# Mutating an antibody Fv against a bacterial DUF507 family protein

The target is a bacterial DUF507 family protein: MDSIKDIVLDIFRRYAYGAPEDIIDRIERTAGLELDAVTPENAEPFLEAVRVELSAVMEGWKATFVTGVLRQLINKRINV

The starting Fv, with heavy chain (HC) and light chain (LC) each numbered sequentially: VH: EVQLQQSGAELVRAGSSVKMSCKASGYTFTDYAMNWVKQRPGQGLEWIGYIDPEKGDTKYNEKFKGKTTLTVDKSSSTAYMQLRSLTSEDSAVYFCARGLDIENPQLLAYWGQGTTLTVSS VL: DISMTQGTSSLSARLGDRVTISCRASQDVEGFLNWYQQKPDGTVSLLIYYTRLLNSGVPSRFSGSGSGTDYSLTISTLEQEDIATYFCQQVSEETTTFGGGTKLEIK

This is the structural model for those sequences.
């Protein structure tokens, strides 16, 4: 239902002007994997790439908070 | 299973100090911040501060600086809160609470049962 | 500091009612808003974080919504076990603050 991609898009729509899809493309290129392929085992490059993009549009501690929320959602998917 | 077991109720005289404890189990104690929250009877919640158990670093609500000292004992996985110069306004239930994760130290996912402090004249 | 206002301190509703609890921040908290439940025995638990995400084990009848300064917690179908006091919390700045609470009773 709610995918990690949808949550990431919602976040960047709130803070980024213009093209959240371009931000998604940069995250996937930087992390070296597609959002649909993220698991707890390969999450760190993805979460770091997200944190970098968030830091361009919010204070660092807020970027860390959002990154933590995404980590919780990734971990929940493995338990389902 | 994450559990936070707090010390028992305290009855103390105004002007004295008290130190209460919060013993953690079910997780790696040094990986997560420990928060403290005050609740006066029939009132809301006030965040006091948190401590990083690995480094001993603290963050305090400005209102509680000078009143409160947060410490930990890593070897016993126990967090402590000391309150000094007690007045009747310090009578409350005090909770310890662990953050959901390292990134969200103030997102309080796990709570102790609370310690009731009564300050008498 | 950001002050959090829950305009209703006590609310009565019938079993099965849809209940909405409101929370207003003194400034935009950008969705950094959580909800807690305190049972009559004093037990506190996290219900909802980041405006609308349900914590593990929380029944789906709970939902959160809002943006900017105005947020809501909704119980779609009130059950006996939902008798509690509900607190909002902002984590939009380093000093986190809570609302004054809304005590929910069944009548």
């Amino acid at each position: 239902m709610d995918s990690i991609k949808d949550i990431v898009l919602d976040i960047f729509r709130r803070y980024a002007y213009g093209a959240p899809e371009d931000i998604i493309d940069r995250i996937e290129r930087t992390a070296g994997l597609e959002l649909d392929a993220v698991t707890p085992e390969n999450a760190e490059p993805f979460l770091e790439a997200v944190r970098v993009e968030l830091s361009a549009v919010m204070e660092g501690w807020k970027a860390t908070f959002v990154t933590g929320v995404l980590r919780q959602l990734i971990n929940k998917r493995i338990n389902v | 299973e994450v559990q936070l077991q707090q010390s028992g109720a305290e009855l103390v005289r105004a002007g004295s100090s008290v130190k209460m404890s919060c013993k953690a189990s079910g997780y790696t104690f040094t990986d997560y911040a420990m928060n403290w929250v005050k609740q006066r009877p029939g009132q809301g919640l006030e965040w006091i501060g948190y401590i990083d158990p690995e480094k001993g670093d603290t963050k305090y609500n400005e209102k509680f600086k000078g009143k409160t000292t947060l410490t930990v004992d890593k070897s016993s996985s126990t967090a402590y809160m000391q309150l000094r110069s007690l007045t009747s306004e310090d009578s409350a239930v005090y909770f310890c609470a662990r953050g959901l994760d390292i990134e969200n130290p103030q997102l309080l996912a796990y709570w102790g049962q609370g310690t009731t402090l009564t300050v008498s004249s | 500091d950001i002050s959090m206002t829950q305009g209703t301190s006590s609310l009565s509703a019938r079993l099965g009612d849809r209940v909405t609890i409101s929370c207003r921040a003194s400034q935009d908290v950008e969705g950094f808003l959580n909800w807690y439940q305190q049972k009559p025995d004093g037990t506190v638990s996290l219900l909802i974080y980041y405006t609308r995400l349900l914590n593990s084990g929380v029944p789906s009848r709970f939902s959160g919504s809002g943006s900017g300064t105005d947020y809501s917690l909704t119980i779609s179908t009130l059950e006996q076990e939902d008798i509690a006091t509900y607190f909002c919390q902002q984590v939009s700045e380093e000093t986190t603050t809570f609302g004054g609470g809304t005590k929910l009773e069944i009548k």

All structures and changes in binding described here come from prediction, not measurement.

## LC E93P

LC E93P is predicted to be beneficial. The CDR-L3 glutamate only grazes target W61, whereas proline packs against it, and LC F32 picks up the same tryptophan. A compact nonpolar ring plausibly suits the indole better than a flexible, charged side chain does in this setting. This candidate becomes the reference.

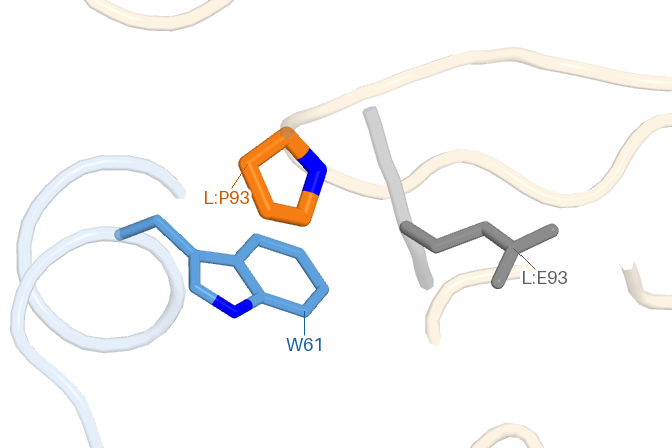
LC E93P beside target W61, with the old binder laid onto the new pose, the old side chain gray, the new one orange and the target blue. Throughout, dashed lines are the polar contacts of just the one model drawn; some don't hold up in repeat predictions, and the text doesn't count them.

## HC L100W/D101Q/P105L

With HC L100W/D101Q/P105L, all in CDR-H3, predicted affinity increases. Tryptophan keeps the leucine's packing on target Q72 and adds a hydrogen bond to it. The aspartate lay against target G68, while the longer glutamine packs on target R71 and hydrogen-bonds to Q72. HC 105 has no lasting target contact either way. Fuller engagement of Q72 may explain the gain, though no single mutation can take the credit. All three enter the reference.

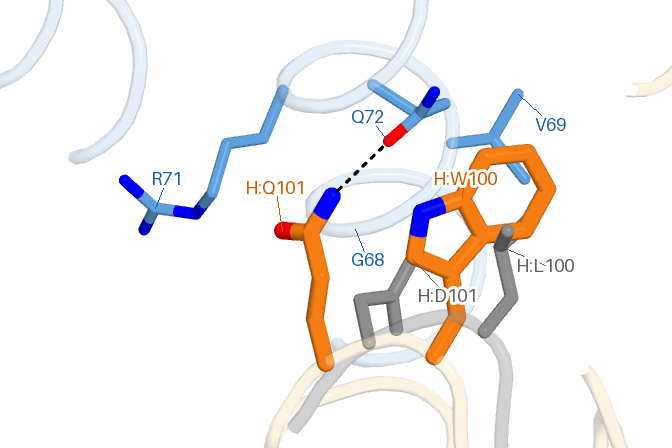
HC L100W and D101Q with target G68, V69, R71 and Q72.

## HC N104F and LC G31L/S92G

Combining HC N104F with LC G31L/S92G is predicted to be neutral. In CDR-H3, phenylalanine trades the asparagine's hydrogen bond to the target F65 backbone for packing across target W61, T64 and F65. The CDR-L1 leucine reaches target R14, but the CDR-L3 glycine largely lets go of W61, and HC Q101 loses its bond to target Q72. Gains and losses may cancel, and the reference stands.

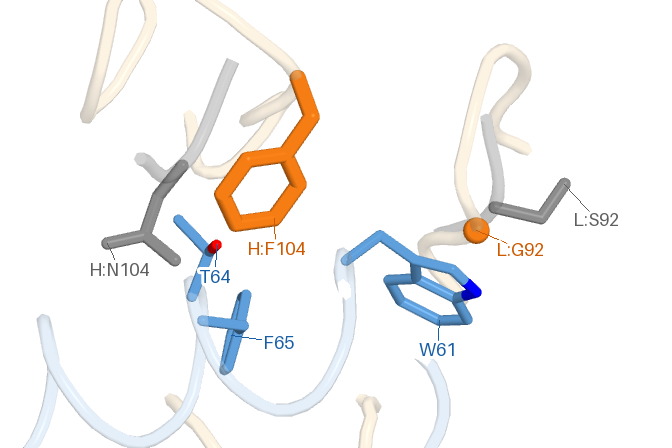
HC N104F and LC S92G with target W61, T64 and F65, the old binder laid onto the new pose.

## LC G31Y/Y49Q/L53P

LC G31Y/Y49Q/L53P comes out behind in the prediction. The new tyrosine packs on target Y15, and the CDR-L2 proline keeps the leucine's contact with target L73. Framework position LC 49 swaps packing on target V69 for a hydrogen bond to target Q72, while HC Q101 loses both R71 and Q72 of the target. LC R52 also ends up near the like-charged target R14. Lost packing or repulsion could each be responsible, and none of the mutations is kept.

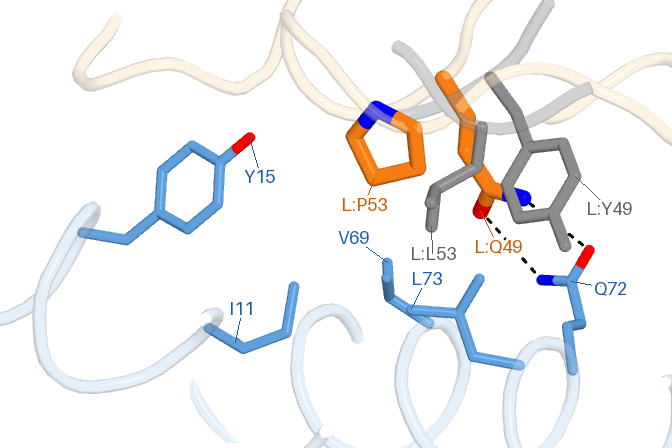
LC Y49Q and L53P with target I11, Y15, V69, Q72 and L73.

## LC G31L

On its own, LC G31L leaves predicted binding about the same. Leucine again rests on target R14, which glycine hardly reaches, and LC Y50 shifts from target F65 to V66. Covering part of a flexible arginine seems to be worth little, so the reference keeps glycine.

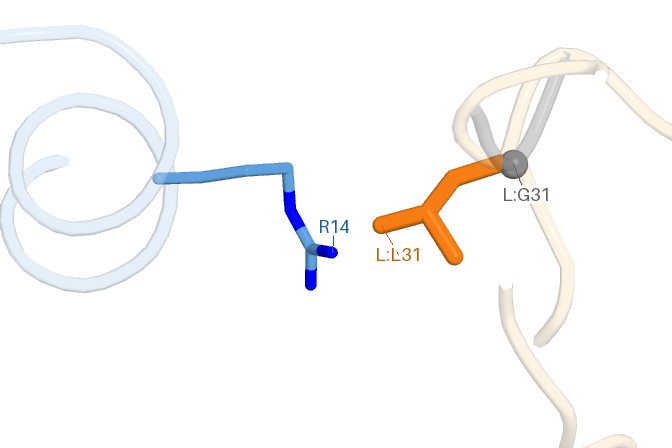
LC G31L next to target R14.

## LC Y49E

LC Y49E is predicted to be strongly deleterious. Glutamate forms a salt bridge with target K76 but abandons the tyrosine's packing on target V69. HC Q101 again comes off target R71 and Q72, and LC S92 off target W61. The ion pair probably cannot repay the loss of nonpolar cover and the cost of placing a carboxylate near a hydrophobic surface. The mutation is dropped.

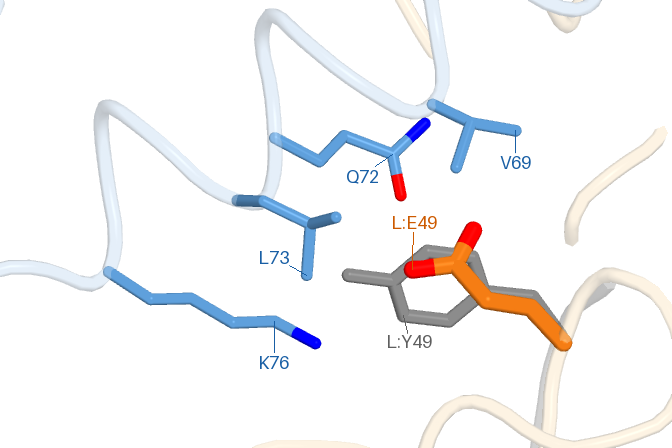
LC Y49E with target V69, Q72, L73 and K76.

## HC E103D and LC S92A

Predicted affinity holds steady with HC E103D and LC S92A. The shorter CDR-H3 acid keeps the salt bridge to target R71 and the packing on target T64, though it no longer reaches target G68. Alanine has less contact with target W61 than serine did, and HC N104 stops packing on target F65. Preserving the charge pair may matter more than the acid's length. The reference is unchanged.

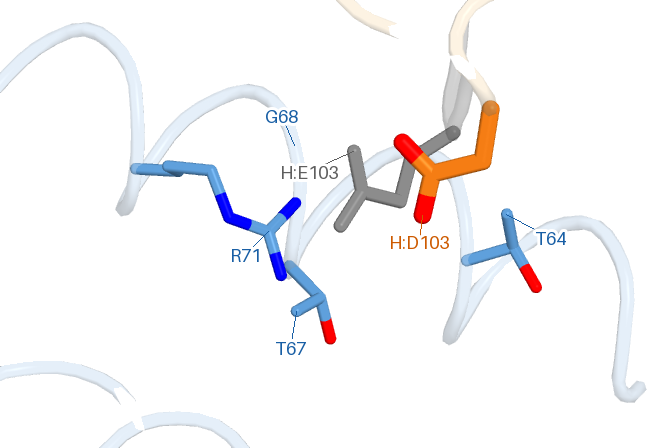
HC E103D with target T64, T67, G68 and R71.

## HC Q101Y and LC E30Y

Predicted binding is much weaker with HC Q101Y and LC E30Y. The candidate has no reliable pose, so we can only consider what is removed. HC Q101 packs on target R71 and hydrogen-bonds to target Q72. LC E30, in CDR-L1, packs on target R14 and Y15, hydrogen-bonds to Y15 and forms a salt bridge with target K62. Tyrosine cannot supply that charge and may be too bulky at either site, but the effects cannot be separated. Both are discarded.

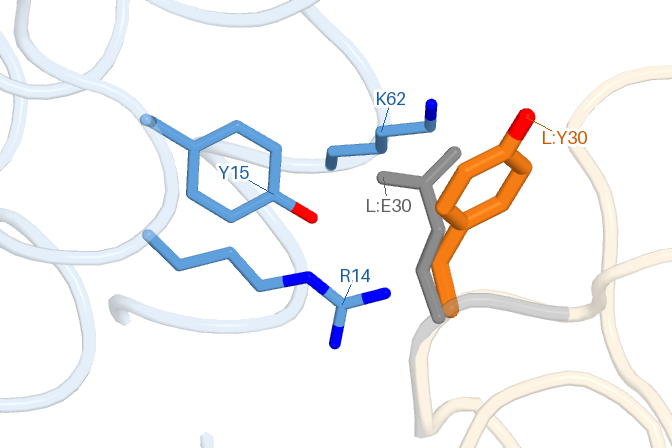
LC E30Y with target R14, Y15 and K62, the variant laid onto the reference pose.

## LC Y49I

LC Y49I comes out ahead in the prediction. Where tyrosine lay on target V69, isoleucine packs on I78 in the target's C-terminal loop. HC W100 gains both V69 and I78, and LC Y50 gains target I11. Some contacts go, including the LC L54 backbone bond to target K76 and HC Q101 packing on target R71. Unlike glutamine or glutamate, isoleucine keeps this site nonpolar, and its smaller size may let the target's hydrophobic residues settle closer. It joins the reference.

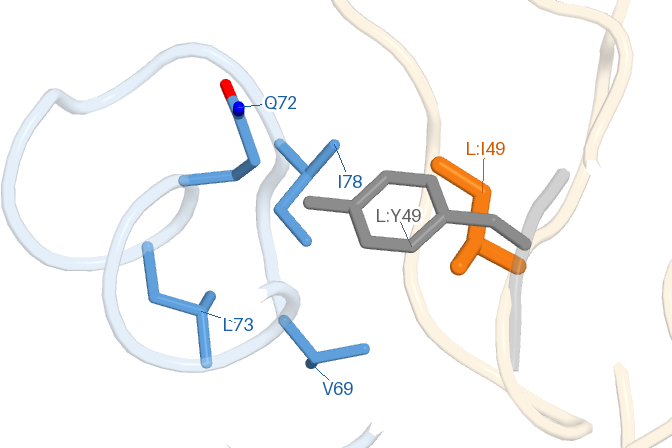
LC Y49I with target V69, Q72, L73 and I78.

## HC W100L and LC P93E

HC W100L and LC P93E restore two starting residues, and predicted affinity increases. Tryptophan covered target G68, V69, Q72 and I78, while leucine keeps only Q72. Glutamate gives up most of the proline's contact with target W61. Around them, LC I49 gains V69, HC Q101 packs on Q72 and LC F32 moves from W61 to target M58, although LC S56 loses target R77. The mutated residues' own contacts do not explain the gain, but better seating of their neighbours might. Both reversions are carried forward.

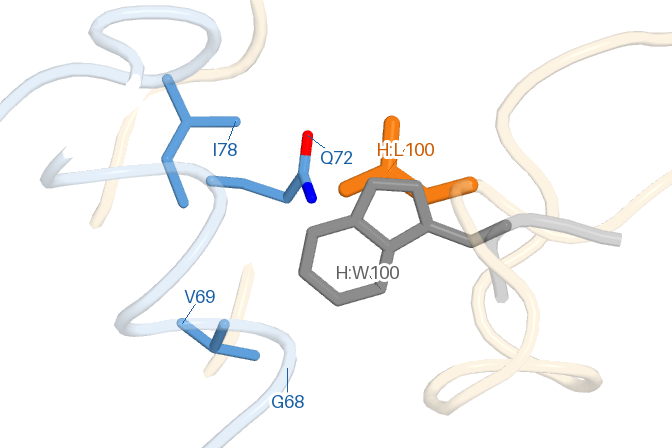
HC W100L with target G68, V69, Q72 and I78.

## LC L53N

With LC L53N, predicted affinity decreases sharply. In the reference this CDR-L2 leucine packs on target I78, as does LC I49. The asparagine candidate cannot be placed with confidence, so its contacts are unknown. A polar amide is probably a poor substitute in this hydrophobic cluster, and leucine stays.

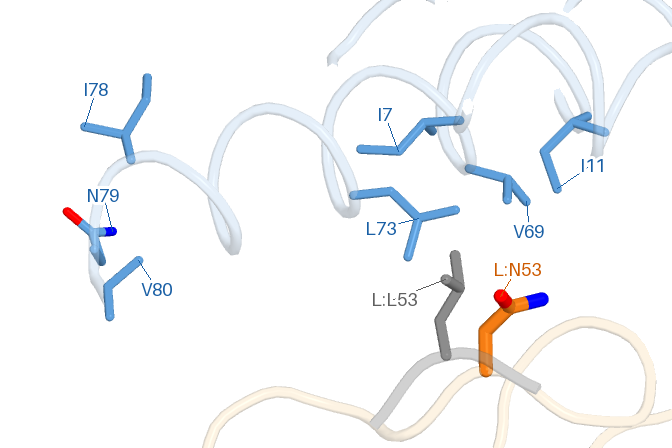
LC L53N with target I7, I11, V69, L73, I78, N79 and V80.

## HC Q101N

HC Q101N is predicted to be neutral. The shorter amide still packs on target Q72, but its hydrogen bond moves from that residue to the backbone of target G68. Either amide apparently finds a partner on this helix. The reference retains glutamine.

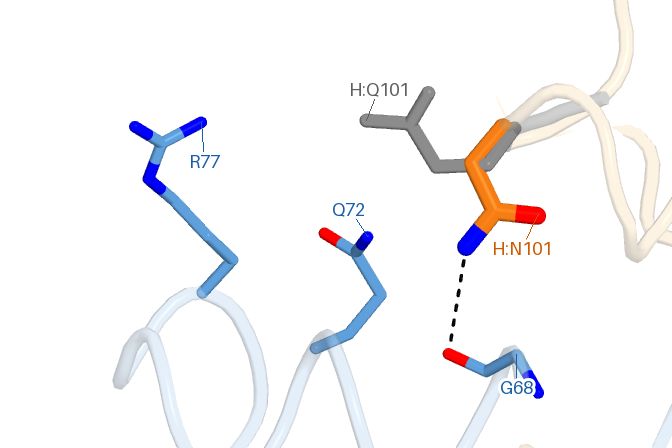
HC Q101N with target G68, Q72 and R77.

## LC I49V

LC I49V makes no real difference to predicted binding. Valine packs on target V69 and I78 just as isoleucine does, suggesting that a β-branched hydrophobe of either size will serve. Target R77 gains packing from HC L100 and hydrogen bonds from HC Y110 and LC N55, without evident benefit. Isoleucine remains in the reference.

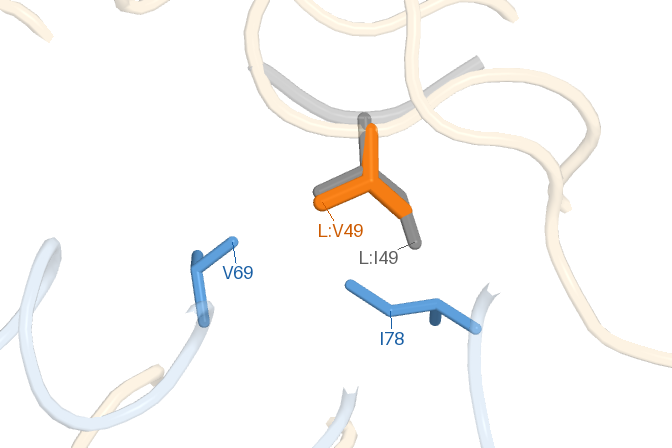
LC I49V with target V69 and I78.

## LC T51S/L54G

The CDR-L2 pair LC T51S/L54G falls far behind in the prediction. Threonine only brushed target R14, but the leucine's main chain hydrogen-bonded to that of target N79, and neither replacement holds a stable target contact. LC I49 also loses target I78, and HC Q101 and N104 stop packing on target Q72 and F65, respectively. Glycine can make the same backbone bond in principle, so I suspect a loosened loop, although the serine may contribute. Neither is kept.

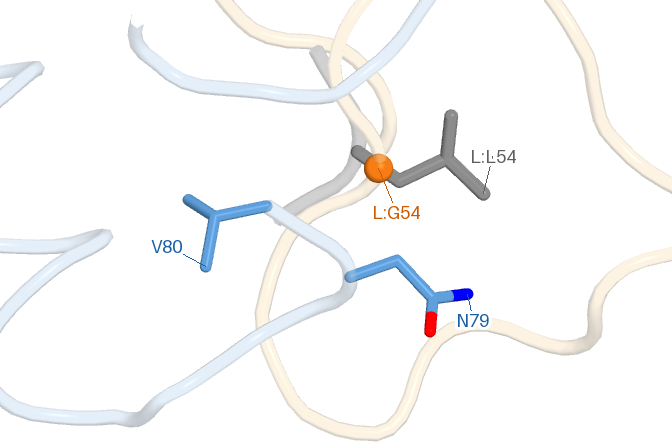
LC L54G with target N79 and V80.

## HC L100E

Predicted binding is weaker with HC L100E. Glutamate exchanges the leucine's packing on target Q72 for a salt bridge with target R77. HC N104 gains a hydrogen bond to Q72, but packing is lost between HC Q101 and Q72, HC L107 and target F65, and LC I49 and target V69. As with LC Y49E, reaching for a basic residue seems to cost more in packing than it returns. The reference keeps leucine.

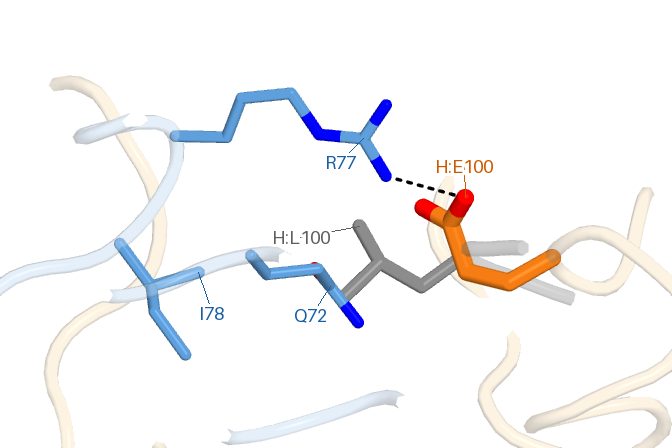
HC L100E with target Q72, R77 and I78.

## LC E93P

In the present reference, LC E93P is predicted to be deleterious. Proline and LC F32 pack on target W61, just as in the first candidate. This time, however, LC F32 loses target M58, LC I49 loses target V69 and LC Y50 loses a hydrogen bond to target R14. The same local gain appears to disturb a fit that has since changed, so the value of proline depends on its background. Glutamate stays.

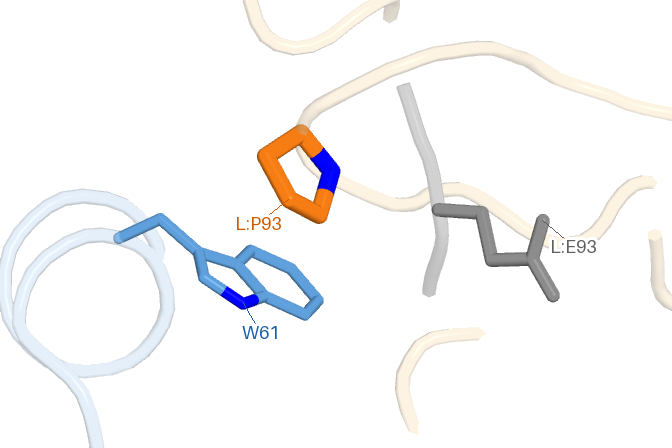
LC E93P beside target W61, the old binder laid onto the new pose.

## LC F32Y/I49L/S92G

LC F32Y/I49L/S92G causes a large decrease in predicted affinity. The CDR-L1 tyrosine hydrogen-bonds to target Y15 and picks up W61, but loses the phenylalanine's packing on target M58 and V66. Leucine holds target V69 but not I78. Glycine gives up the hydrogen bonds that LC S92 now makes to target K62. LC E30 and Y50 also lose their bonds to target R14. With losses so widespread, no one mutation can be blamed, and all are rejected.

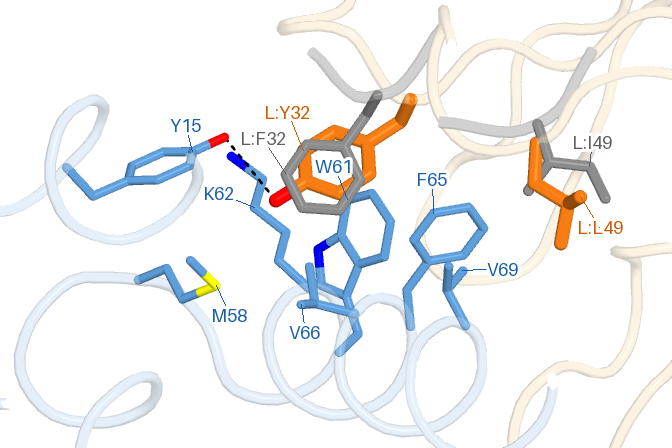
LC F32Y and I49L with target Y15, M58, W61, K62, F65, V66 and V69.

## LC L54V

LC L54V comes out level with the reference in the prediction. Valine preserves the main-chain hydrogen bond to target N79. Set beside the glycine-containing candidate, this suggests that the position needs to hold a backbone shape more than it needs leucine itself. The reference is unchanged.

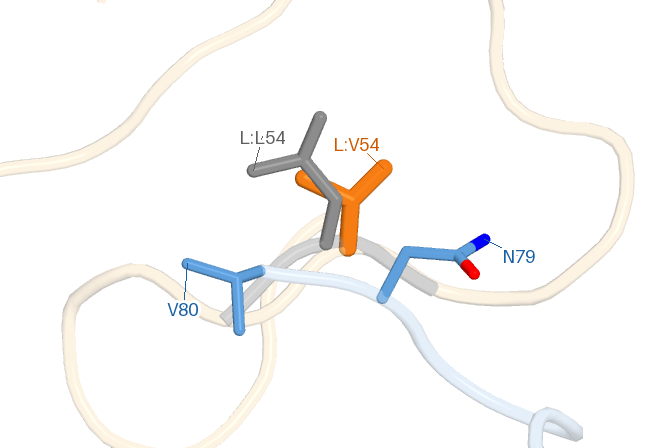
LC L54V with target N79 and V80.

## The resulting design

The best design overall is the reference established by HC W100L and LC P93E: VH: EVQLQQSGAELVRAGSSVKMSCKASGYTFTDYAMNWVKQRPGQGLEWIGYIDPEKGDTKYNEKFKGKTTLTVDKSSSTAYMQLRSLTSEDSAVYFCARGLQIENLQLLAYWGQGTTLTVSS VL: DISMTQGTSSLSARLGDRVTISCRASQDVEGFLNWYQQKPDGTVSLLIIYTRLLNSGVPSRFSGSGSGTDYSLTISTLEQEDIATYFCQQVSEETTTFGGGTKLEIK

It differs from the start by HC D101Q/P105L and LC Y49I. Its predicted binding is much stronger than that of the starting Fv, and its interface is modelled with confidence.

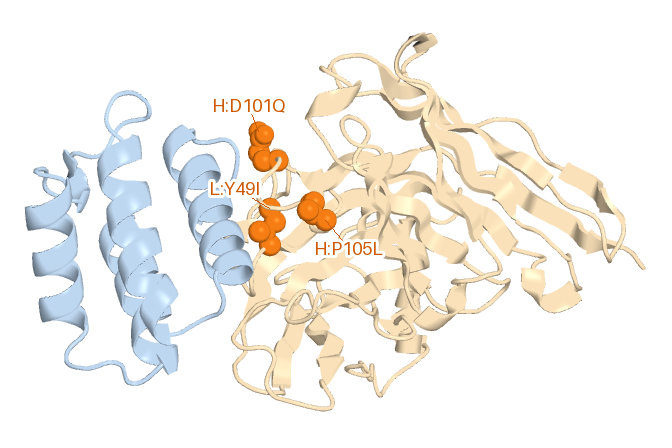
The whole final complex, with the target pale blue, the binder pale orange and the side chains that differ from the start as orange spheres.

## What this target wants from a binder

The predictions favor nonpolar cover over target F65, V66 and V69, extending to I11 and I78. LC F32 and Y50 supply aromatic rings, supported on F65 by LC V91 and HC L107. The clearest preferences lie around I78: isoleucine or valine at LC 49 and a hydrophobe such as leucine at LC 53. Leucine or valine at LC 54 preserves the backbone bond to target N79.

Around this patch, the favored models pair LC E30 with target Y15 and K62, LC S92 with K62, LC R52 with target D2 and D10, and an acid at HC 103 with target R71. Near target Q72, they favor leucine at HC 100 and either amide at HC 101.

The predictions argue against trading hydrophobic packing for salt bridges to target K76 or R77, against a polar residue at LC 53 and, less certainly, against glycine at LC 54 or tyrosine at LC 30 or HC 101. Extra packing on target R14 or W61 brings no dependable predicted gain, so a new contact is best judged by what the rest of the interface gives up to make it.